# Editing a nanobody against a PemK family regulator

The target was a PemK family transcriptional regulator from Bacillota.

Target sequence: MSITGDVERGSVIWLNMHPTRGHEQNGWRAAIVLSDGLIDPENSTFAMIVPITTQIKNYPFEVPVPSGIATTNPRVPFTELSGVVLTDQAKSLDLNTRNAVVIGKVDPASHFYRFVITNVRSILA

Starting nanobody, numbered sequentially along the chain: QLQLVESGGGLVQAGGSMRLSCAASRNIDNYVMGWHRQAPGKQRELVAKILGGRTYYADSVKGRFTISRDNTKNTVYLQMNSLKVEDTAVYYCAAVDWYSDEVYWGQGTQVTVSS

The predicted pose of the binder on its target:
Amino acid sequence: MSITGDVERGSVIWLNMHPTRGHEQNGWRAAIVLSDGLIDPENSTFAMIVPITTQIKNYPFEVPVPSGIATTNPRVPFTELSGVVLTDQAKSLDLNTRNAVVIGKVDPASHFYRFVITNVRSILA
Amino acid sequence: QLQLVESGGGLVQAGGSMRLSCAASRNIDNYVMGWHRQAPGKQRELVAKILGGRTYYADSVKGRFTISRDNTKNTVYLQMNSLKVEDTAVYYCAAVDWYSDEVYWGQGTQVTVSS
């Protein structure tokens, strides 16, 4: 169990969200890190994330991933991030136990990242 | 220990279609599954790979080939459409264990595209 790459705000990670059920159920997702890296890196390996799916259903909480976000880790089968962010599914996950791999970065100052945050915040407040 | 067995190869006319199958001896949920091919006198090249519903295709096959997987059957498929003589090769199934990076290969299946 390990984390590959540096987890920062806006990091794009690849992980199996359900590693104990991975034998029978596909839980693989890309995700964007919303926290400033790990939440409490001295005590845990949890980060706040929003998942990305390629199954576009046009729900109100879907935010499209813009073109041009390249993946940087050759272990994943794809070279560019695609799909929609599920802004209603923000969650805290242990990245270490899921062997999360950093595969890219979204600029936290970008319109896209800020729009994702706005949608997540609107659910909370 | 993971065993991979390819099937579905054979002879097909240019412009035709063919589906290759790769049966795995156990669960493949956490493997990067892929197809490679080796034409006579050439090095083995990556054709396609898949994990978690996301895919990669070599430029030479984009739009013509589709990789898919059925995890309930531990099987990976390569649907090959609009076949060209240049697609003639031995096609190999490959699996890369996400956690260990160990690589497993099948024995290969011959695909021959005639003009």
């Amino acid at each position: 169990m390990s984390i590959t790459g540096d987890v920062e705000r806006g990091s794009v990670i690849w992980l199996n969200m359900h590693p104990t059920r991975g034998h029978e159920q596909n839980g693989w997702r890309a995700a964007i890190v919303l926290s400033d890296g790990l939440i409490d890196p001295e005590n845990s390996t949890f980060a706040m994330i929003v998942p990305i799916t390629t199954q576009i259903k046009n729900y109100p909480f879907e935010v499209p991933v813009p073109s041009g976000i390249a993946t940087t880790n050759p272990r994943v089968p794809f070279t560019e991030l695609s799909g929609v962010v599920l802004t209603d599914q923000a969650k805290s996950l242990d990245l270490n136990t899921r062997n999360a791999v950093v595969i890219g970065k979204v600029d936290p100052a970008s319109h896209f990242y800020r729009f994702v945050i706005t949608n997540v915040r609107s659910i909370l407040a | 220990q993971l065993q991979l067995v390819e099937s579905g190869g054979g002879l097909v006319q240019a412009g035709g279609s063919m589906r290759l199958s790769c049966a795995a001896s156990r669960n493949i949920d956490n493997y990067v599954m892929g197809w490679h091919r080796q034409a006579p006198g050439k090095q083995r090249e990556l054709v396609a790979k898949i994990l978690g519903g996301r895919t990669y295709y070599a430029d030479s096959v984009k739009g013509r080939f589709t990789i898919s997987r059925d995890n309930t059957k531990n099987t990976v498929y390569l649907q090959m459409n609009s076949l060209k003589v240049e697609d003639t090769a031995v096609y190999y199934c490959a699996a890369v264990d996400w956690y260990s990076d160990e690589v497993y290969w099948g024995q290969g299946t011959q695909v021959t595209v005639s003009s």

All structures and outcomes here came from computational prediction, and none was measured in an assay.

## Gly52→Trp/Arg54→Met/Trp98→Ile

The Gly52→Trp/Arg54→Met/Trp98→Ile variant was predicted to associate with the target less readily than the starting nanobody, which remained the parent sequence. The edits added bulk and removed a charge in CDR2, and took an aromatic ring from CDR3. Neither design could be placed reliably on the target, so contacts offered no explanation.

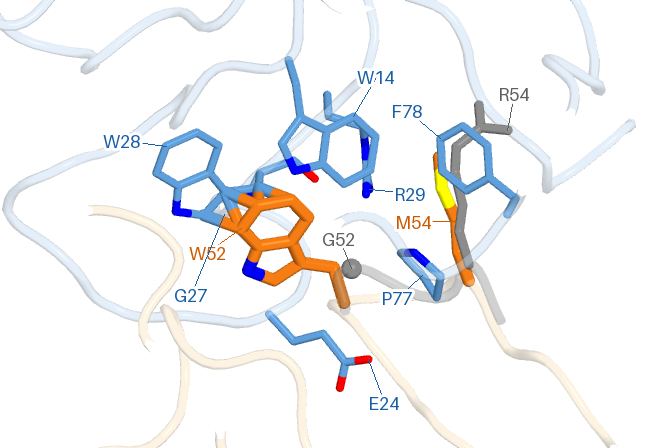
Arg54→Met and Gly52→Trp, with old side chains gray, new ones orange, and target residues including Trp14, Trp28 and Phe78 blue. In every panel, a dashed line is a polar contact in that particular model; only those that persist from model to model count as bonds in the text.

## Ile50→Leu/Tyr99→Ser

Introducing Ile50→Leu/Tyr99→Ser lowered the binder's predicted affinity, and the parent sequence was kept. One edit reshaped an aliphatic side chain in CDR2, and the other replaced a CDR3 ring with a small polar group. The binding geometry stayed uncertain, leaving the cause unknown.

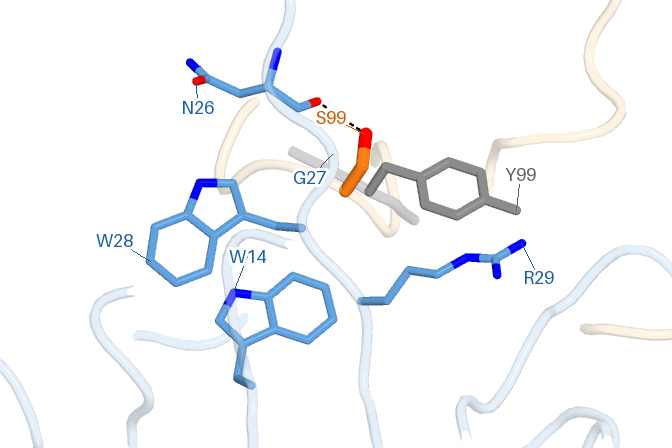
Tyr99→Ser with target Trp14, Asn26 and Trp28, the old binder overlaid on the new pose.

## Asn30→Asp/Tyr31→Phe/Trp98→Phe

Against the parent sequence, Asn30→Asp/Tyr31→Phe/Trp98→Phe had the advantage in predicted binding. A credible pose emerged where there had been none, with Phe98 in CDR3 nestled among target Trp14, Arg75, Val76 and Val101. In CDR1, Asp30 only grazed target Asn16, and Phe31 made no consistent contact.

A compact phenyl ring plausibly suited that largely nonpolar patch, although the contributions of the edits could not be separated. All three were carried forward.

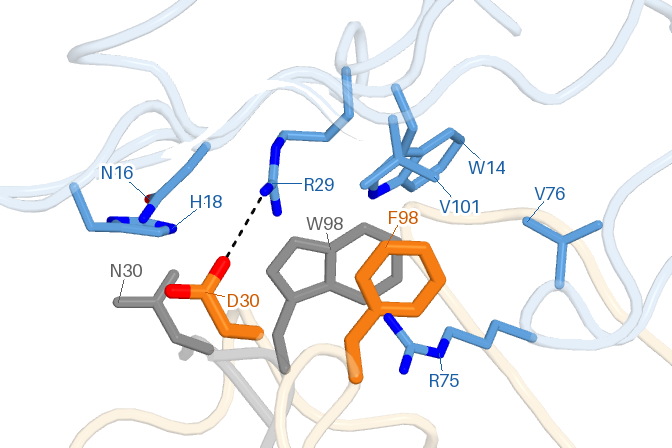
Trp98→Phe and Asn30→Asp with target Trp14, Asn16, Arg75, Val76 and Val101.

## Leu51→Phe/Arg54→Val/Phe98→Trp

With Leu51→Phe/Arg54→Val/Phe98→Trp introduced, computed affinity fell. In CDR2, Phe51 kept target Trp14 and Pro77 but exchanged Val76 for Trp28. Val54 still met target Trp14 and Phe78, but lacked the arginine's packing against Thr54 and its hydrogen bonds to Ser82. Trp98 added contact with target Trp28 and a backbone hydrogen bond to Arg75.

The pose also shifted: binder Val32 left target Pro77, and binder Tyr99 lost its hydrogen bond to the backbone of target Asn99. These losses may have outweighed the gains, and the edits were dropped.

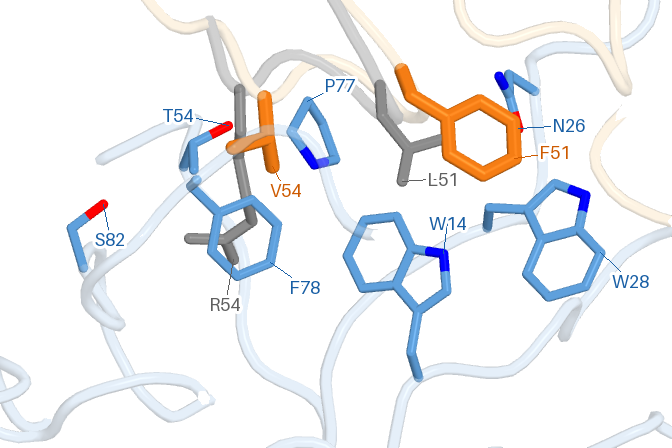
Arg54→Val and Leu51→Phe with target Trp14, Trp28, Pro77, Phe78 and Ser82.

## Asp101→Glu

The Asp101→Glu variant was predicted to associate more readily than the parent sequence, and replaced it. Asp101 in CDR3 had formed a salt bridge with target Arg75, whereas the longer glutamate only brushed that residue. The contacts did not explain the gain, but the result suggested that the salt bridge was dispensable.

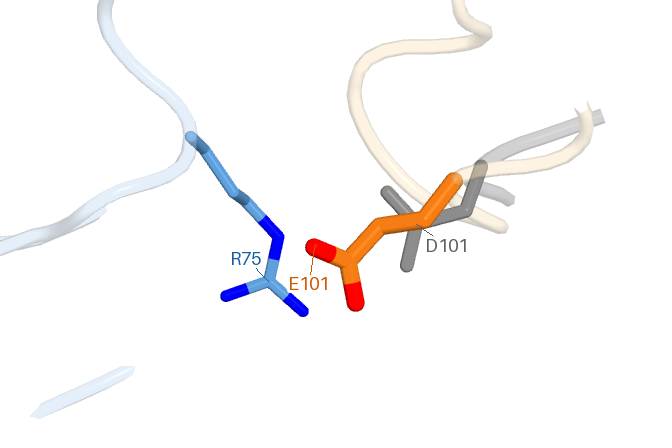
Asp101→Glu with target Arg75.

## Lys49→Arg/Gly52→Arg/Arg54→Pro

Introducing Lys49→Arg/Gly52→Arg/Arg54→Pro into CDR2 sharply lowered predicted affinity. In the parent sequence, Lys49 rested on target Pro77, and Gly52 lightly touched target Trp14 and Trp28. Arg54 lay against target Trp14, Thr54 and Phe78 and hydrogen-bonded to the target backbone at Ile52 and Ser82.

The variant had no dependable pose and was discarded. Proline cannot donate those hydrogen bonds, and arginine in place of glycine may have crowded the loop, but no single edit could be blamed.

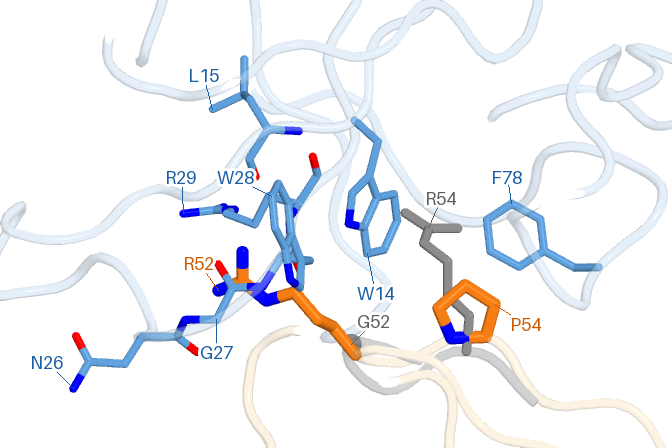
Arg54→Pro and Gly52→Arg overlaid on the earlier pose, with target Trp14, Trp28 and Phe78.

## Leu51→Ile/Gly53→Asn

Between Leu51→Ile/Gly53→Asn and the parent sequence, modelled binding heavily favored the parent, which was retained. In CDR2, Leu51 had sat against target Trp14, Trp28, Val76 and Pro77, while Gly53 skimmed target Thr54. The variant's placement was unresolved. Isoleucine branches closer to the backbone and may have fitted poorly, or the turn may have needed glycine's flexibility.

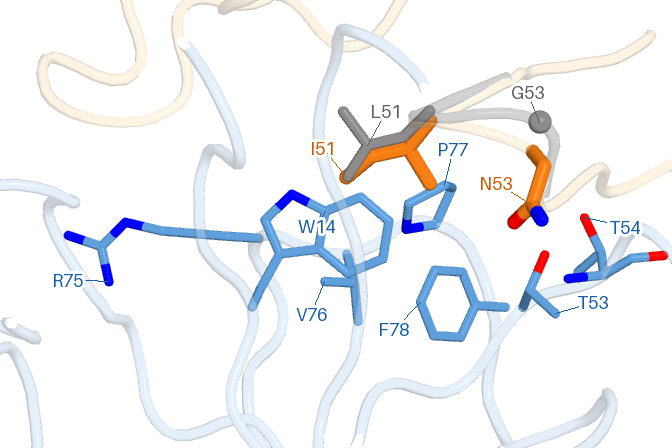
Leu51→Ile and Gly53→Asn overlaid on the earlier pose, with target Trp14, Thr54, Val76 and Pro77.

## Tyr99→Ser

With Tyr99→Ser introduced alone, predicted affinity fell. The CDR3 tyrosine had leaned on target Trp28 and Asn99. Serine gave up that packing and showed a backbone hydrogen bond to target Arg75 instead. The ring's broad surface was probably worth more than the new bond, and Tyr99 stayed.

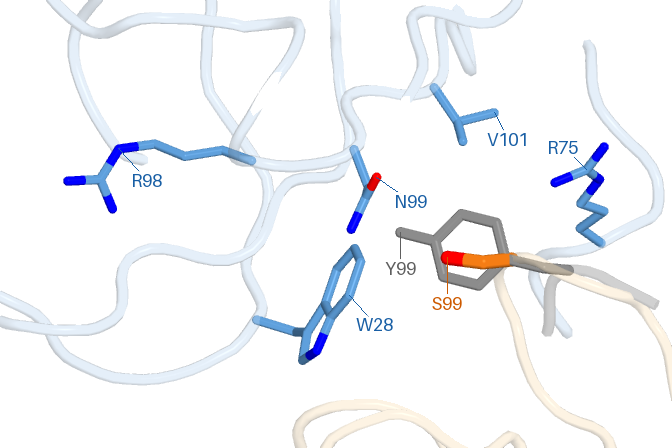
Tyr99→Ser with target Trp28, Arg75 and Asn99.

## Leu51→Met/Glu101→Met

The Leu51→Met/Glu101→Met variant was predicted to associate more readily than the parent sequence. Met51 in CDR2 held on to target Trp14, Trp28 and Pro77, though not Val76. Met101 in CDR3 packed against target Arg75, which glutamate had scarcely reached. Elsewhere, binder Phe98 gained target Trp28, and binder Tyr56 lost target Pro77.

Flexible, unbranched methionine can adapt to aromatic faces or lie along the hydrocarbon stem of an arginine, so either edit might have helped. Both entered the parent sequence.

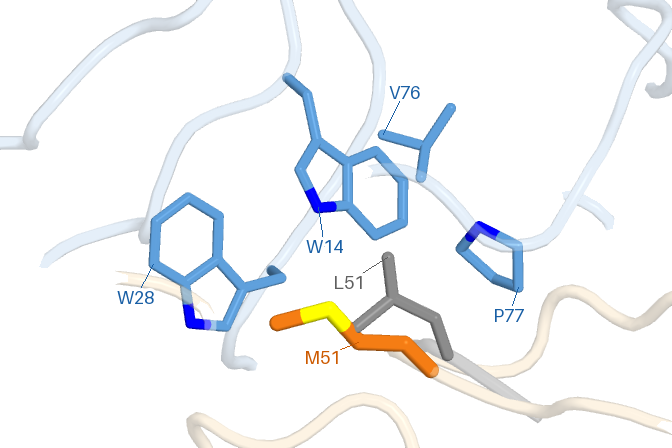
Leu51→Met with target Trp14, Trp28, Val76 and Pro77.

## Lys49→Glu/Ile50→Pro/Arg54→Lys

Introducing Lys49→Glu/Ile50→Pro/Arg54→Lys greatly reduced computed affinity. Lys49 had packed against target Pro77, Ile50 had just reached the same residue, and Arg54 had bonded to the target backbone. The variant gave no trustworthy pose and was set aside. Charge reversal, a proline constraining the CDR2 backbone and loss of arginine's guanidinium group were all possible causes.

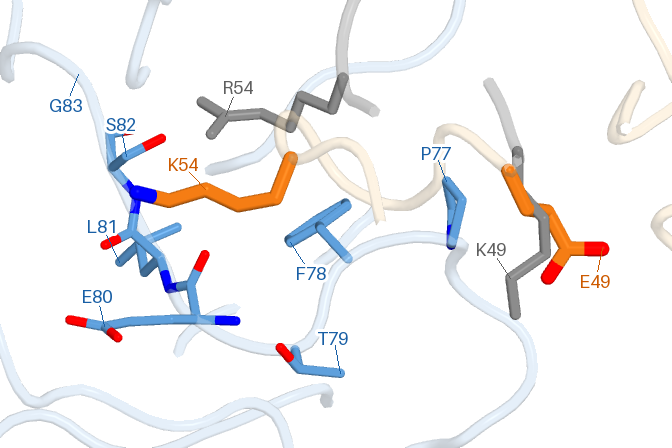
Arg54→Lys and Lys49→Glu overlaid on the earlier pose, with target Pro77, Phe78 and Ser82.

## Arg54→Leu

Compared with Arg54→Leu, the parent sequence held a large advantage in predicted binding and was kept. Leucine preserved the CDR2 packing against target Trp14, Thr54 and Phe78, but lost the hydrogen bonds to the target backbone at Ile52 and Ser82.

Because this edit stood alone and the packing partners were unchanged, it pointed to the polar tip of arginine as the important feature. Backbone carbonyls need hydrogen-bond donors, which a leucine side chain cannot supply.

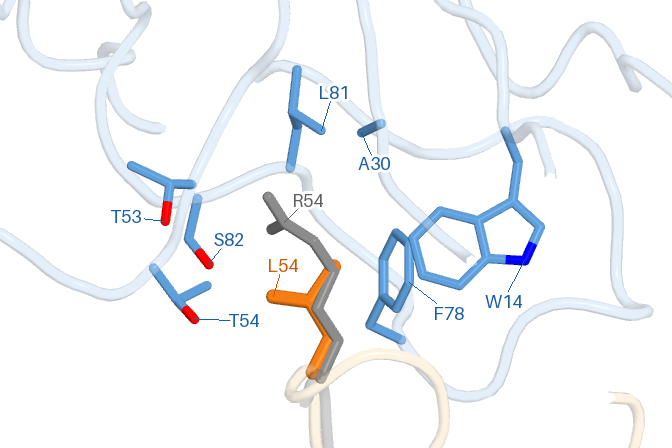
Arg54→Leu with target Trp14, Thr54, Phe78 and Ser82.

## Asp30→Phe/Tyr56→Arg/Tyr99→Asp

With Asp30→Phe/Tyr56→Arg/Tyr99→Asp introduced, modelled affinity fell steeply. The edits spanned all three CDRs: Asp30 had hydrogen-bonded to target Trp28, Tyr56 had rested on target Thr79, and Tyr99 had covered target Trp28 and Asn99. No reliable pose remained, and the variant was dropped. Loss of the Tyr99 ring may have contributed, as it seemed to with serine, but its share was unknown.

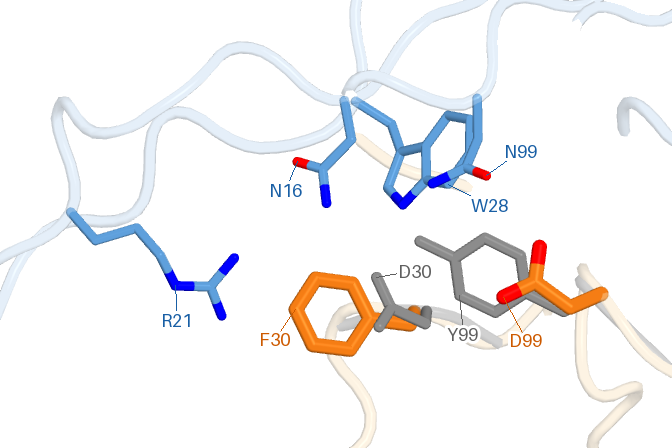
Asp30→Phe and Tyr99→Asp overlaid on the earlier pose, with target Asn16, Trp28 and Asn99.

## Tyr56→Met

The Tyr56→Met variant was predicted to associate less readily than the parent sequence. This CDR2 position traded target Thr79 for Pro77 and Phe78, and binder Arg54 gained a hydrogen bond to target Ser82. Those changes did not readily explain the decline, although the rigid ring may have suited this target loop better than a flexible chain. Tyr56 was retained.

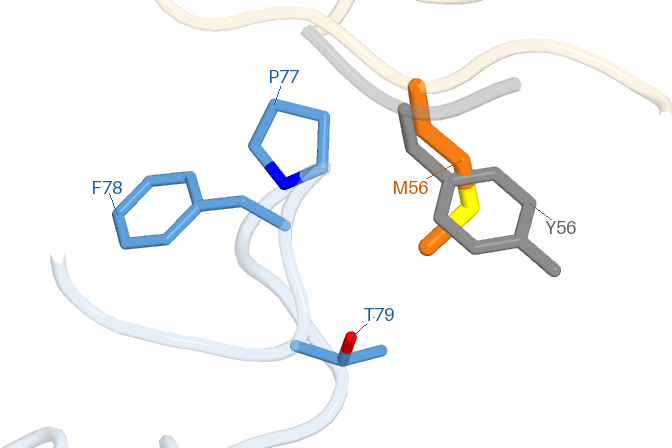
Tyr56→Met with target Pro77, Phe78 and Thr79.

## Met51→Trp/Phe98→Tyr

Introducing Met51→Trp/Phe98→Tyr lowered predicted affinity by a wide margin and left the pose uncertain. Met51 and Phe98 had converged on target Trp14 and Trp28 from CDR2 and CDR3. A bulky indole may have overfilled this shared space, or the tyrosine hydroxyl may have lacked a partner near target Val76 and Val101. Neither edit was kept.

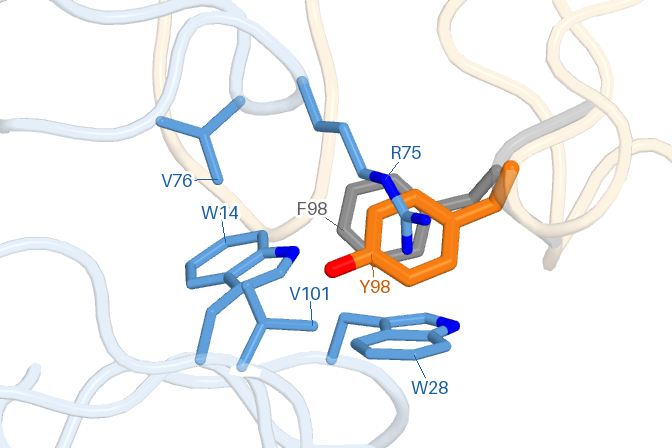
Phe98→Tyr overlaid on the earlier pose, with target Trp14, Trp28, Val76 and Val101.

## Asp30→Tyr/Lys49→Val/Tyr56→Met

Between Asp30→Tyr/Lys49→Val/Tyr56→Met and the parent sequence, the predicted binding advantage went to the parent. Tyr30 replaced the CDR1 hydrogen bond to target Trp28 with packing, Val49 kept target Pro77, and Met56 again met target Pro77 and Phe78 instead of Thr79.

Binder Met51 gained target Val76 and Phe78, and Arg54 gained a hydrogen bond to target Ser82, but Met51 and Phe98 both lost target Trp28. That loss may have mattered, though Tyr56→Met had already been unfavorable alone. The edits were not carried forward.

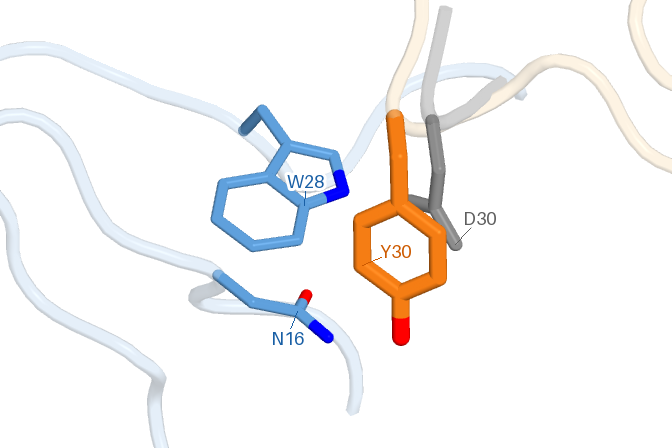
Asp30→Tyr with target Asn16 and Trp28.

## Met51→Phe/Arg54→Tyr/Met101→Phe

With Met51→Phe/Arg54→Tyr/Met101→Phe introduced, computed affinity dropped sharply. Rigid rings replaced flexible chains that had contacted target Trp14, Trp28 and Pro77 (Met51), the target backbone (Arg54) and target Arg75 (Met101). The variant could not be positioned with confidence and was discarded. Losing the arginine's hydrogen bonds was a likely contributor, given the leucine result, and crowding was also possible.

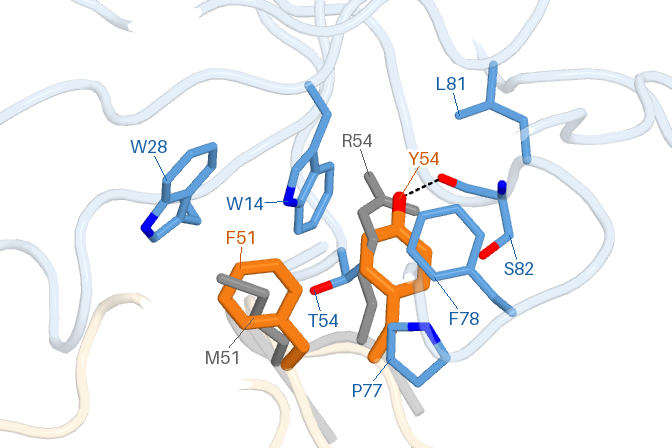
Arg54→Tyr and Met51→Phe with target Trp14, Trp28, Pro77, Phe78 and Ser82.

## Met51→Val/Phe98→Trp

The Met51→Val/Phe98→Trp variant was predicted to associate far less readily than the parent sequence, which stayed in place. Both original residues had packed against target Trp14 and Trp28, and the variant yielded no convincing pose. Valine may have been too short to span that surface, or tryptophan too large for the phenylalanine site. The effects could not be told apart.

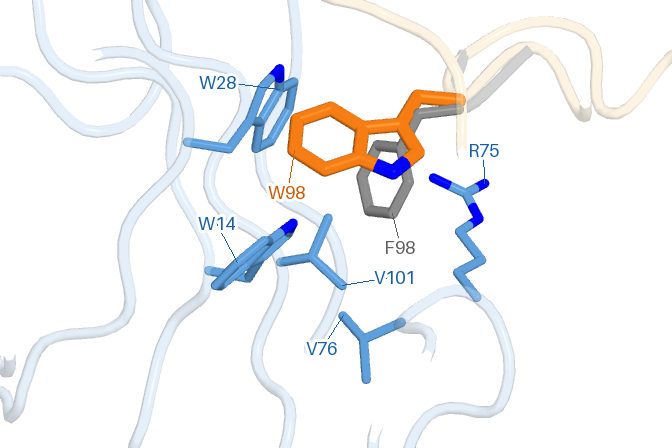
Phe98→Trp overlaid on the earlier pose, with target Trp14, Trp28, Arg75, Val76 and Val101.

## The resulting design

The best design overall was the Leu51→Met/Glu101→Met variant, which differed from the start by Asn30→Asp/Tyr31→Phe/Leu51→Met/Trp98→Phe/Asp101→Met. Its predicted binding was far better than that of the starting nanobody, and its interface was modelled with moderate confidence.

Final sequence: QLQLVESGGGLVQAGGSMRLSCAASRNIDDFVMGWHRQAPGKQRELVAKIMGGRTYYADSVKGRFTISRDNTKNTVYLQMNSLKVEDTAVYYCAAVDFYSMEVYWGQGTQVTVSS

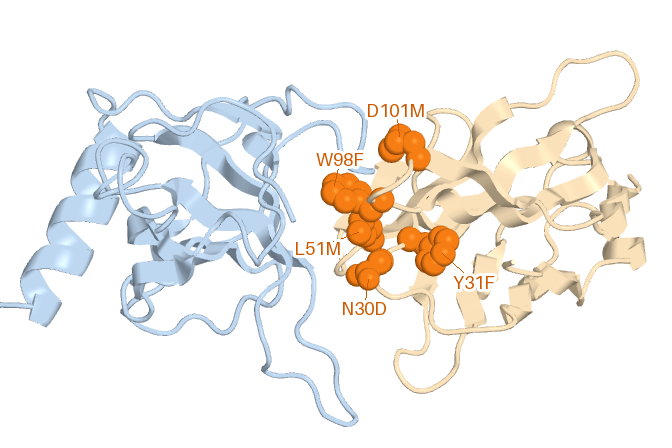
The whole final complex, with the target pale blue, the binder pale orange and side chains that differ from the start as orange spheres.

## What this target wants from a binder

The predictions favored a binder that covered target Trp14, Trp28 and the loop from Arg75 to Thr79, mainly through CDR2 and CDR3. Single edits gave the firmest evidence. Binder position 54 favored arginine, which combined packing with hydrogen bonds to the target backbone at Ile52 and Ser82. Tyrosine was preferred to serine at binder position 99, against target Trp28 and Asn99, and to methionine at position 56, against target Thr79.

Combined edits suggested a nonpolar core with methionine or leucine at binder position 51 and phenylalanine at 98. Position 101 did not need a salt bridge and accommodated methionine against target Arg75. Around this core, binder Asp30 hydrogen-bonded to target Trp28, Asp29 met target Gln25, and Val32 and Lys49 rested on target Pro77.

The predictions argued most clearly against replacing binder Arg54 or removing the rings at 56 and 99. With less certainty, because those edits came in groups, they also disfavored aromatic or β-branched residues at 51, side chains larger than phenylalanine at 98, proline in CDR2, and loss of the glycines at 52 and 53.